Client: My target is a putative peroxiredoxin from Sphingobium, and my binder is a 71-residue minibinder.

Target sequence: MRDLRIIVTTGDAERLRGALVLACAQAALGGQASIFLQLDAVGLLQPSTQAPRDDAHRAAGLPTLATLVEEAVALGVTLTACQSGLALYRLSVGELPDGVEVGGPVSFLQATHDQARLILA

Starting design: SEFARRLRRIAEKARAEIRAKGPGISEDEIRRILFRYARELPSNLSFREMMEAARAHHRVRREALERIRRQ

Predicted starting complex, target first:
Amino acid sequence: MRDLRIIVTTGDAERLRGALVLACAQAALGGQASIFLQLDAVGLLQPSTQAPRDDAHRAAGLPTLATLVEEAVALGVTLTACQSGLALYRLSVGELPDGVEVGGPVSFLQATHDQARLILA
Amino acid sequence: SEFARRLRRIAEKARAEIRAKGPGISEDEIRRILFRYARELPSNLSFREMMEAARAHHRVRREALERIRRQ
Repeated sequence: MRDLRIIVTTGDAERLRGALVLACAQAALGGQASIFLQLDAVGLLQPSTQAPRDDAHRAAGLPTLATLVEEAVALGVTLTACQSGLALYRLSVGELPDGVEVGGPVSFLQATHDQARLILA
Repeated sequence: SEFARRLRRIAEKARAEIRAKGPGISEDEIRRILFRYARELPSNLSFREMMEAARAHHRVRREALERIRRQ
């Protein structure tokens, strides 16, 4: 099964939420998924961040963004925050959710096998 | 529930085949086995059912990789 590798670049929480759901679906099929957060997407990992539509998702019986991040990591989805995005938001590594890794575009592409499915969300 | 019973059966089949391959099984072969049995899942899963399936398959994979590391 081809690896699923997703890049998220915007601060739009719904795009990250969609990427996380797709990554969890890949895990449900026994596959491997990775999400690389660049630019404003890294801001979505701030410890005090509540996603704007969390209340709407909760009312529909769906997780908040923060819960979905935790669940994806617990399922073995690889989440990587871009180092330049940390600098942009003045975030330290210790402020990231447990299990989120730090990396850059070069390391992300080095880990991307030619047969992997690469998606920009 | 019907889904929970079906999921347990799928996971048990995958676990049994992985064990039958022995401790020399590769990570790629574990993924291929999991994917083959995942095709028995219904195509229209709720979010909750999807997460239950993901957790079940992740557990099977972790157990298998732990056995490999003991080699």

How does the binder sit?

Consultant: The structures and outcomes here are all computed, with binding predicted from a model's interface score rather than measured. The binder's third helix supplies most of the interface. Its F47 lies against target L62, P63 and L68, while M50, M51, A53 and A54 cover a largely nonpolar helical surface that includes target V21, C24, A25, A27, A28 and L75. Binder R55 forms a salt bridge with target E71, H57 and H58 hydrogen-bond to the target backbone, and R61 hydrogen-bonds to target Q32. From the second helix, F35 and A38 reach target M1 and L29. This design is our reference until a mutant beats it.

Client: What does A38R/R61E do?

Consultant: The predicted effect is strongly negative. Binder R38 still meets target L29, but puts a long, charged side chain where a methyl group sat. E61 loses the hydrogen bond to target Q32 and only grazes it, while binder R31 gains contact there. Either edit could be responsible.

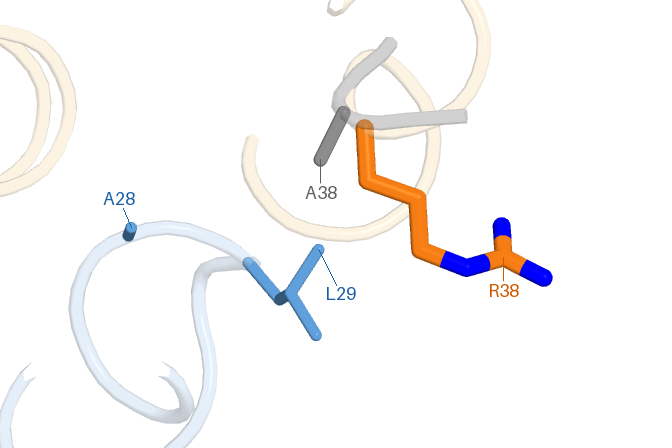
Binder edit A38R beside target A28 and L29, with the old side chain gray, the new one orange and target residues blue. Here and below, any dashes link polar atoms that lie close in one sampled model; the text counts only contacts that most of the models share.

Client: And F35Y/S46T?

Consultant: The score is essentially unchanged, so the reference stays. In the second helix, Y35 keeps the contact with target M1 and adds L29, suggesting room for a hydroxyl on the ring. Binder loop position 46 stays clear of the target, and R61 loses its hydrogen bond to target Q32.

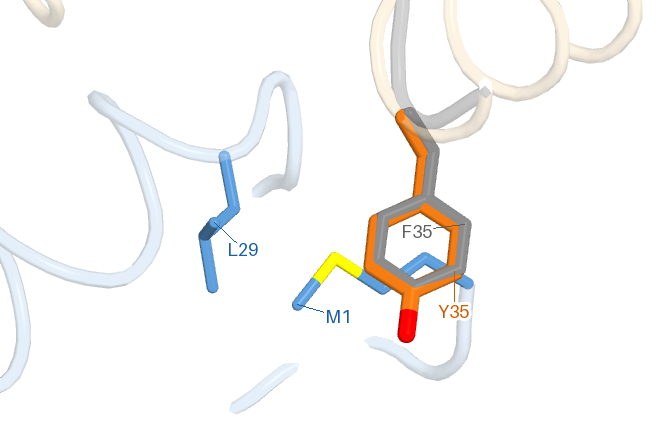
F35Y with target M1 and L29.

Client: What about A53P?

Consultant: That mutant is far inferior by the score. Proline touches target A28 as alanine does, and binder F35 even gains target L29, so the contacts don't explain it. Proline lacks the backbone NH that a helix needs for hydrogen bonding, and probably distorts the main binding helix.

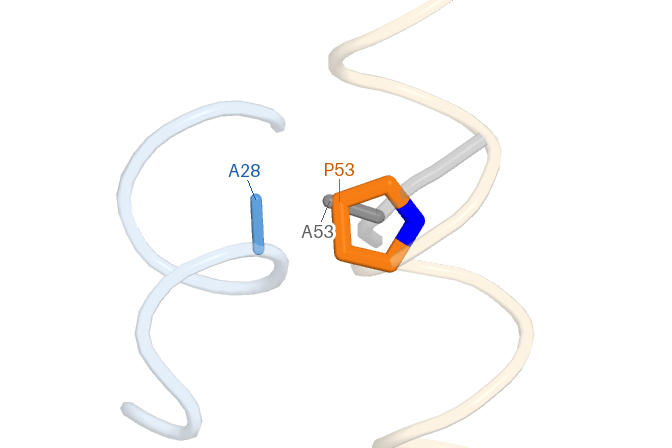
A53P with target A28.

Client: How does L41V/A54K fare?

Consultant: It has a large negative predicted effect, and the model cannot place the binder reliably. In the reference, binder loop residue L41 only brushes target A28, whereas A54 nestles against target A27, A28 and L75. I suspect lysine is too long and charged for that spot, though the edits aren't separated.

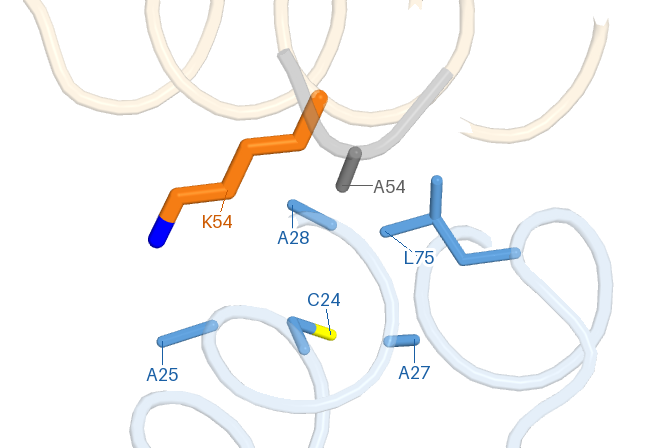
A54K with target C24, A25, A27, A28 and L75.

Client: What happens with K21A/R32E?

Consultant: The predicted effect is positive, and this mutant becomes the reference. Position 21, in the binder's first helix, is off the interface before and after. In the second helix, R32 has no lasting contact, but E32 hydrogen-bonds to the backbone of target M1. Binder R31 also gains target Q32, while R61 loses its bond there. A carboxylate can accept a backbone hydrogen bond as arginine's side chain cannot, though K21A may contribute too.

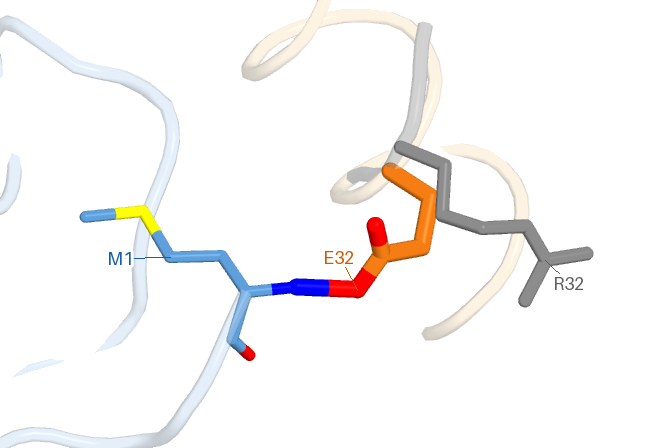
R32E with target M1.

Client: Is M50L/R61Q superior or inferior to that?

Consultant: Inferior by the score, and by a wide margin. Binder M50 touches target C24 and A25, but L50 keeps only A25. Q61 skims target Q32, which R61 no longer holds in the reference. Binder L34 and A53 also lose target G30 and A28, respectively. Branched leucine may fit this surface less well than flexible methionine, but Q61 could share the blame.

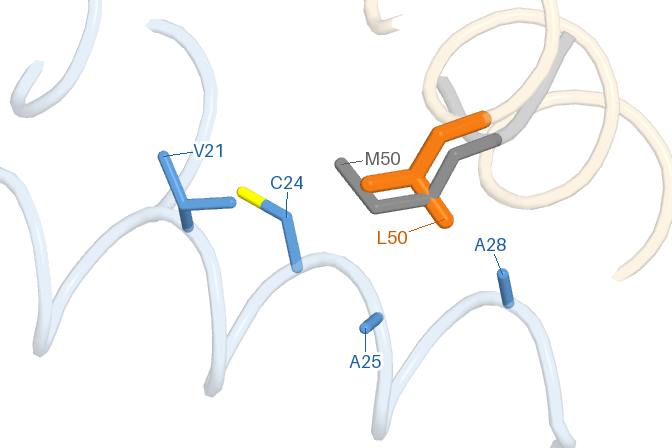
M50L with target V21, C24, A25 and A28.

Client: What does E32V do by itself?

Consultant: Its predicted effect is negative. Valine cannot make the side-chain hydrogen bond to target M1's backbone. Binder R31 and L34 also lose target Q32 and G30, although F35 gains L29. This single edit supports a real contribution from the glutamate, through its bond or its greater suitability for a helix.

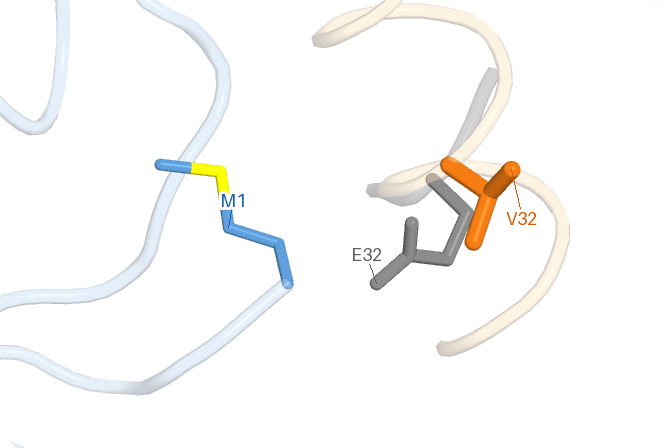
E32V with target M1.

Client: And F35N/A54Y?

Consultant: By the score it is far inferior, with no dependable binding arrangement. Asparagine removes the binder ring that lies on target M1, and tyrosine brings bulk to where A54 meets target A27, A28 and L75. Both mutants that enlarge position 54 lose a reliable placement, which suggests crowding, although each carries a second edit.

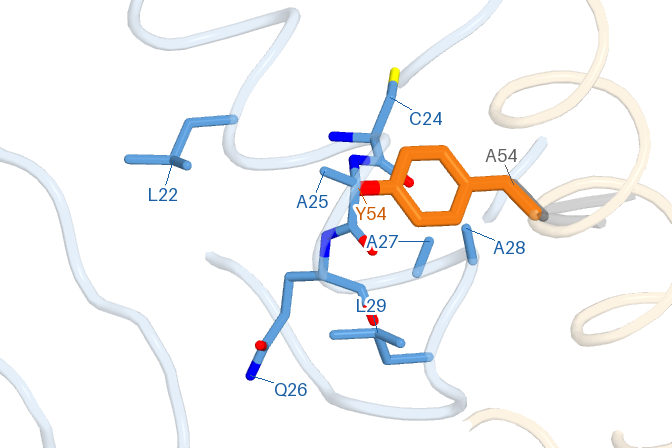
A54Y laid onto the reference's pose, with target L22, C24, A25, Q26, A27, A28 and L29.

Client: How about L34M/F35W?

Consultant: The predicted effect is negative. Both second-helix positions keep their partners, M34 on target G30 and W35 on target M1, while binder R31 loses target Q32. The contacts say little about why. Tryptophan may be too broad, or methionine may sit less snugly than leucine.

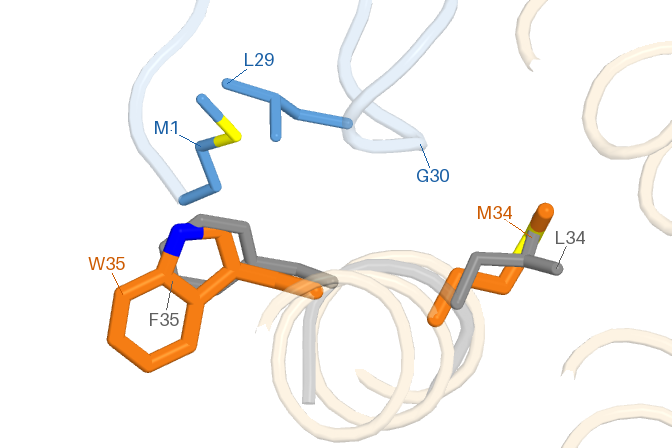
L34M/F35W with target M1, L29 and G30.

Client: What comes of M50F/H57M?

Consultant: It scores as markedly inferior. Binder F50 touches target V21 as well as C24 and A25. M57 gives up histidine's hydrogen bond to the backbone of target A28 and its contact with G30, only grazing A27 and A28. Binder R61 regains its bond to target Q32, but R31, M51 and A53 lose target Q32, L75 and A28, respectively. A rigid ring might prop the helix away, though this pair alone can't show that.

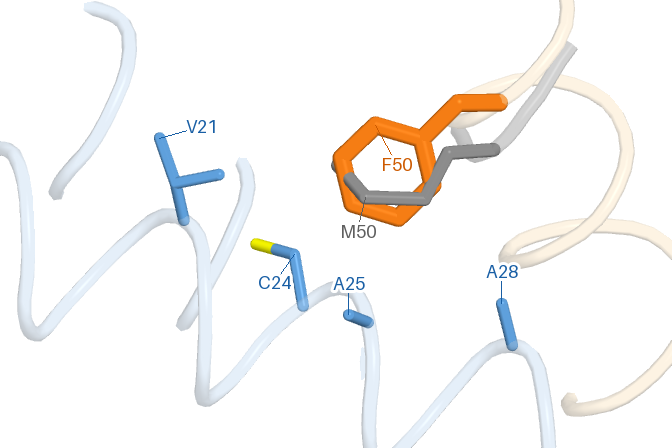
M50F with target V21, C24, A25 and A28.

Client: What about E2P?

Consultant: The predicted effect is neutral, and the reference stands. Neither residue engages the target. Position 2 is at the very start of the binder's first helix, where proline is usually easier to accommodate than in a helix's interior.

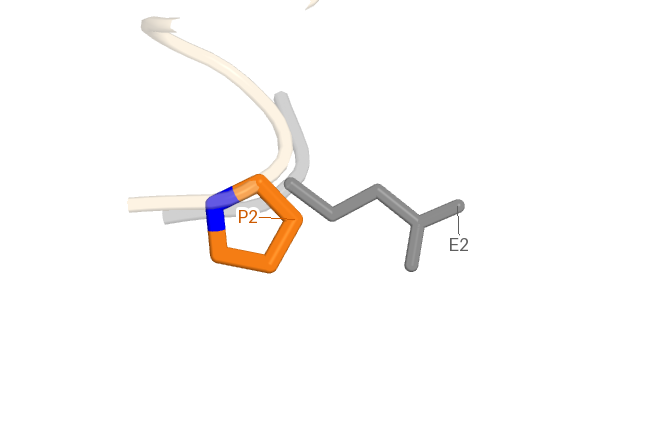
E2P, with no target residue close enough to draw.

Client: And L41Y/F47W?

Consultant: Here the predicted effect is sharply negative. Binder Y41, like leucine, hardly reaches target A28. W47 keeps target P63 and L68 but trades L62 for V21, and binder L34 and A53 lose target G30 and A28. The larger ring may shift the whole binder, or tyrosine may disturb its loop.

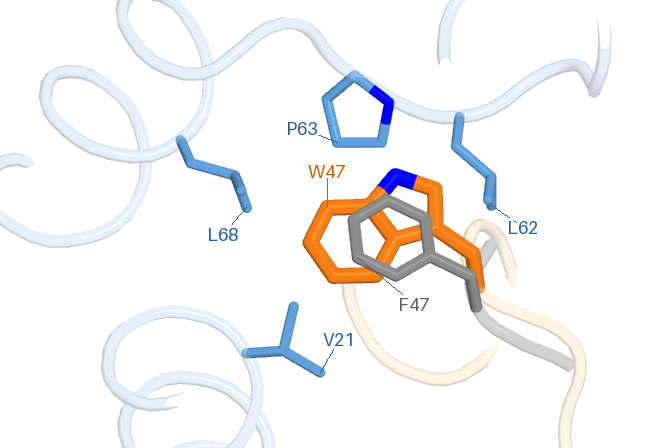
F47W with target V21, L62, P63 and L68.

Client: How does E12D/H57M compare?

Consultant: It is superior by the score and takes over as the reference. Position 12, in the binder's first helix, makes no target contact either way. M57 loses the hydrogen bond to target A28's backbone but this time keeps contact with G30, so a nonpolar side chain appears able to serve there. Neither edit is isolated, but the result points to M50F as the likelier problem in M50F/H57M.

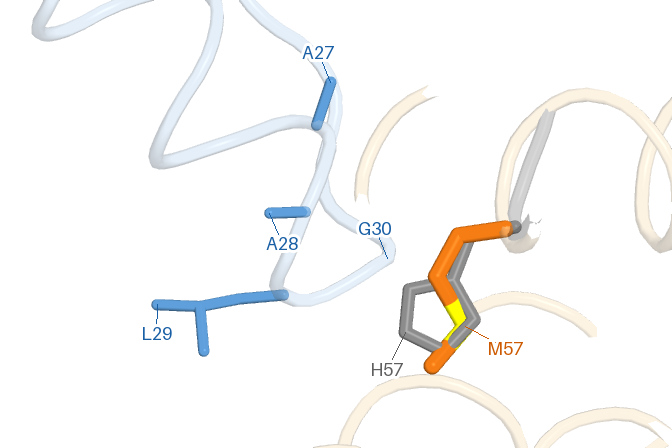
H57M with target A27, A28, L29 and G30.

Client: What does P23L do?

Consultant: It leaves the score about level, so it isn't kept. This binder loop position lies away from the target with either residue, and the loop seems not to depend on proline's rigidity.

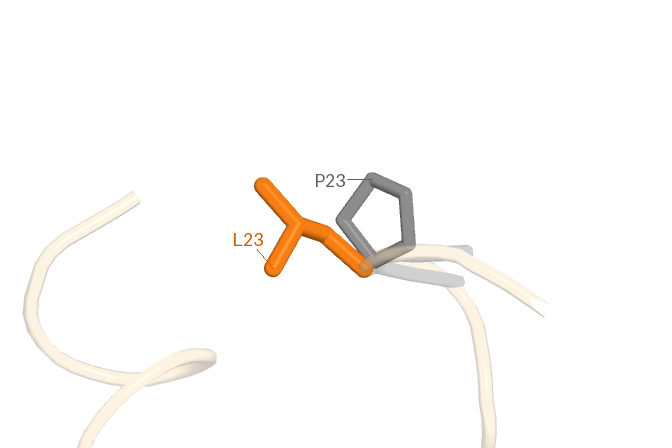
P23L, with no target residue near enough to show.

Client: What about L34T/A53L?

Consultant: That pair is much inferior by the score. The shorter T34 scarcely reaches target G30, while the larger L53 stays on target A28. Binder A38, M50 and A54 lose target L29, C24 and A27, respectively. F35 gains target L29 and R61 bonds to target A27's backbone, without making up the difference. Leucine may wedge the helices apart, and threonine may leave a gap.

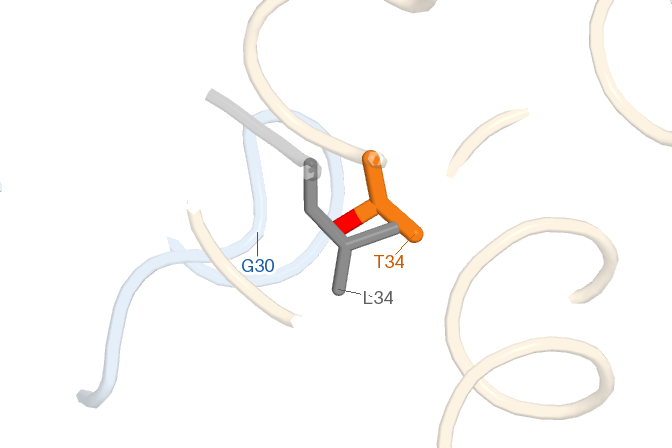
L34T with target G30.

Client: And E17D/R48Q?

Consultant: There is no appreciable predicted effect, and the reference is unchanged. Binder position 17 is in the first helix and 48 is in the third, but neither holds the target before or after. Even on the binding helix, this arginine's charge seems dispensable.

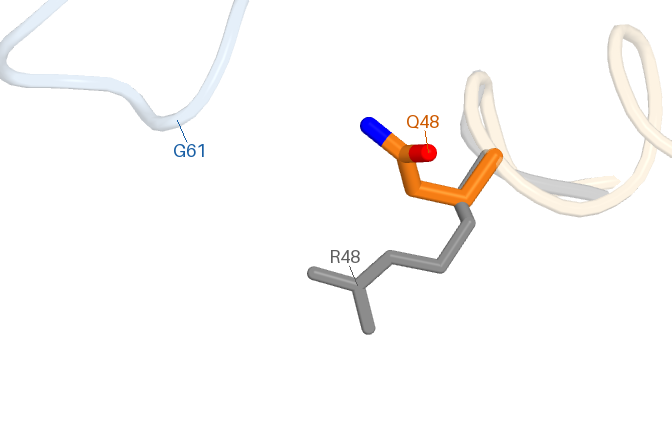
R48Q with target G61.

Client: How does H58V fare?

Consultant: The predicted effect is positive, making this the new reference. Binder H58 hydrogen-bonds to the backbone of target A74 and L75. Valine gives up those bonds but keeps the nonpolar contact with L75, and binder R62 now bonds to A74's backbone. Binder R31 and A53 lose target Q32 and A28. The gain belongs to this one edit, plausibly because compact valine suits the leucine surface and lets arginine take over the polar role.

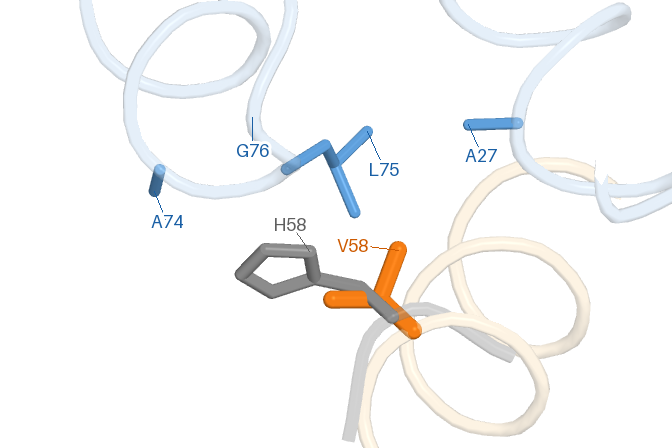
H58V with target A27, A74, L75 and G76.

Client: What about E17D alone?

Consultant: By the score it is about even, so the reference holds. The edit shortens an acidic side chain in the binder's first helix, and neither version engages the target.

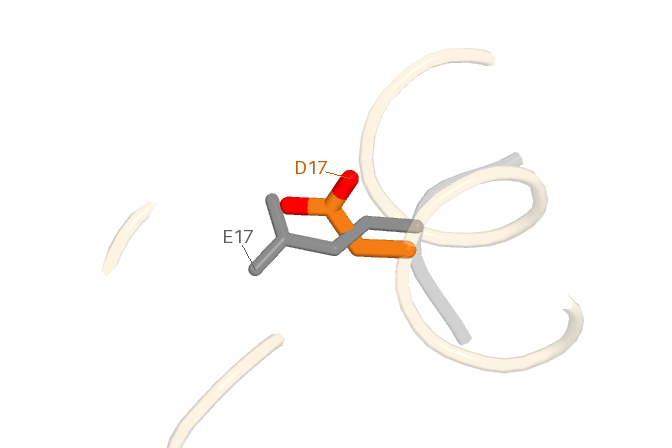
E17D, with no target residue within drawing range.

Client: Which design is best overall?

Consultant: The one carrying E12D/K21A/R32E/H57M/H58V. It is far superior to the start by the score, and its interface is predicted with confidence.

Final design: SEFARRLRRIADKARAEIRAAGPGISEDEIREILFRYARELPSNLSFREMMEAARAMVRVRREALERIRRQ

In this model, binder R31 forms a salt bridge with target D3 and touches G31, and M57 rests on target A28. The bond from binder E32 to target M1 isn't among its steady contacts, so that explanation deserves caution.

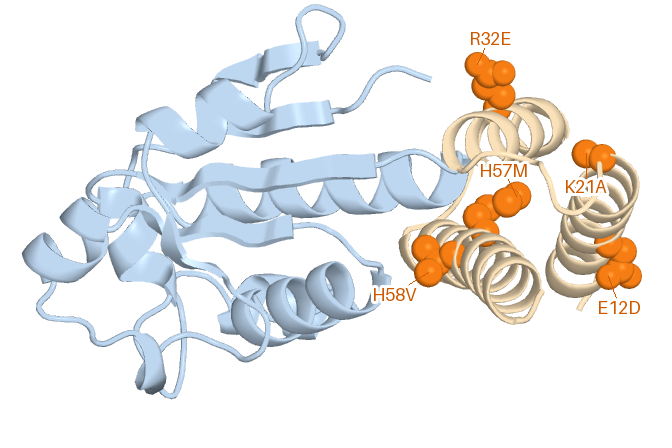
The final complex, with the target pale blue, the binder pale orange and side chains that differ from the start as orange spheres.

Client: So what does this target want from a binder?

Consultant: The predictions favor a closely fitting, mostly nonpolar helix face. They favor phenylalanine at binder position 47 against target L62, P63 and L68, methionines at 50 and 51 around target C24, and alanines at 53 and 54 near target A28. Further along, methionine at 57 and valine at 58 suit target A28 and L75. On the second helix, L34 covers target G30, phenylalanine or tyrosine at 35 covers M1, and A38 meets L29.

Polar partners belong around the rim: binder R55 for target E71, R31 for target D3, R62 for the backbone of target A74, and glutamate rather than valine at binder position 32.

The predictions disfavor proline at binder position 53. They also argue against bulk at 38, 53 and 54, tryptophan at 35 or 47, and leucine or phenylalanine at 50, although those lessons come from paired edits. Fit appears to matter more than keeping every hydrogen bond.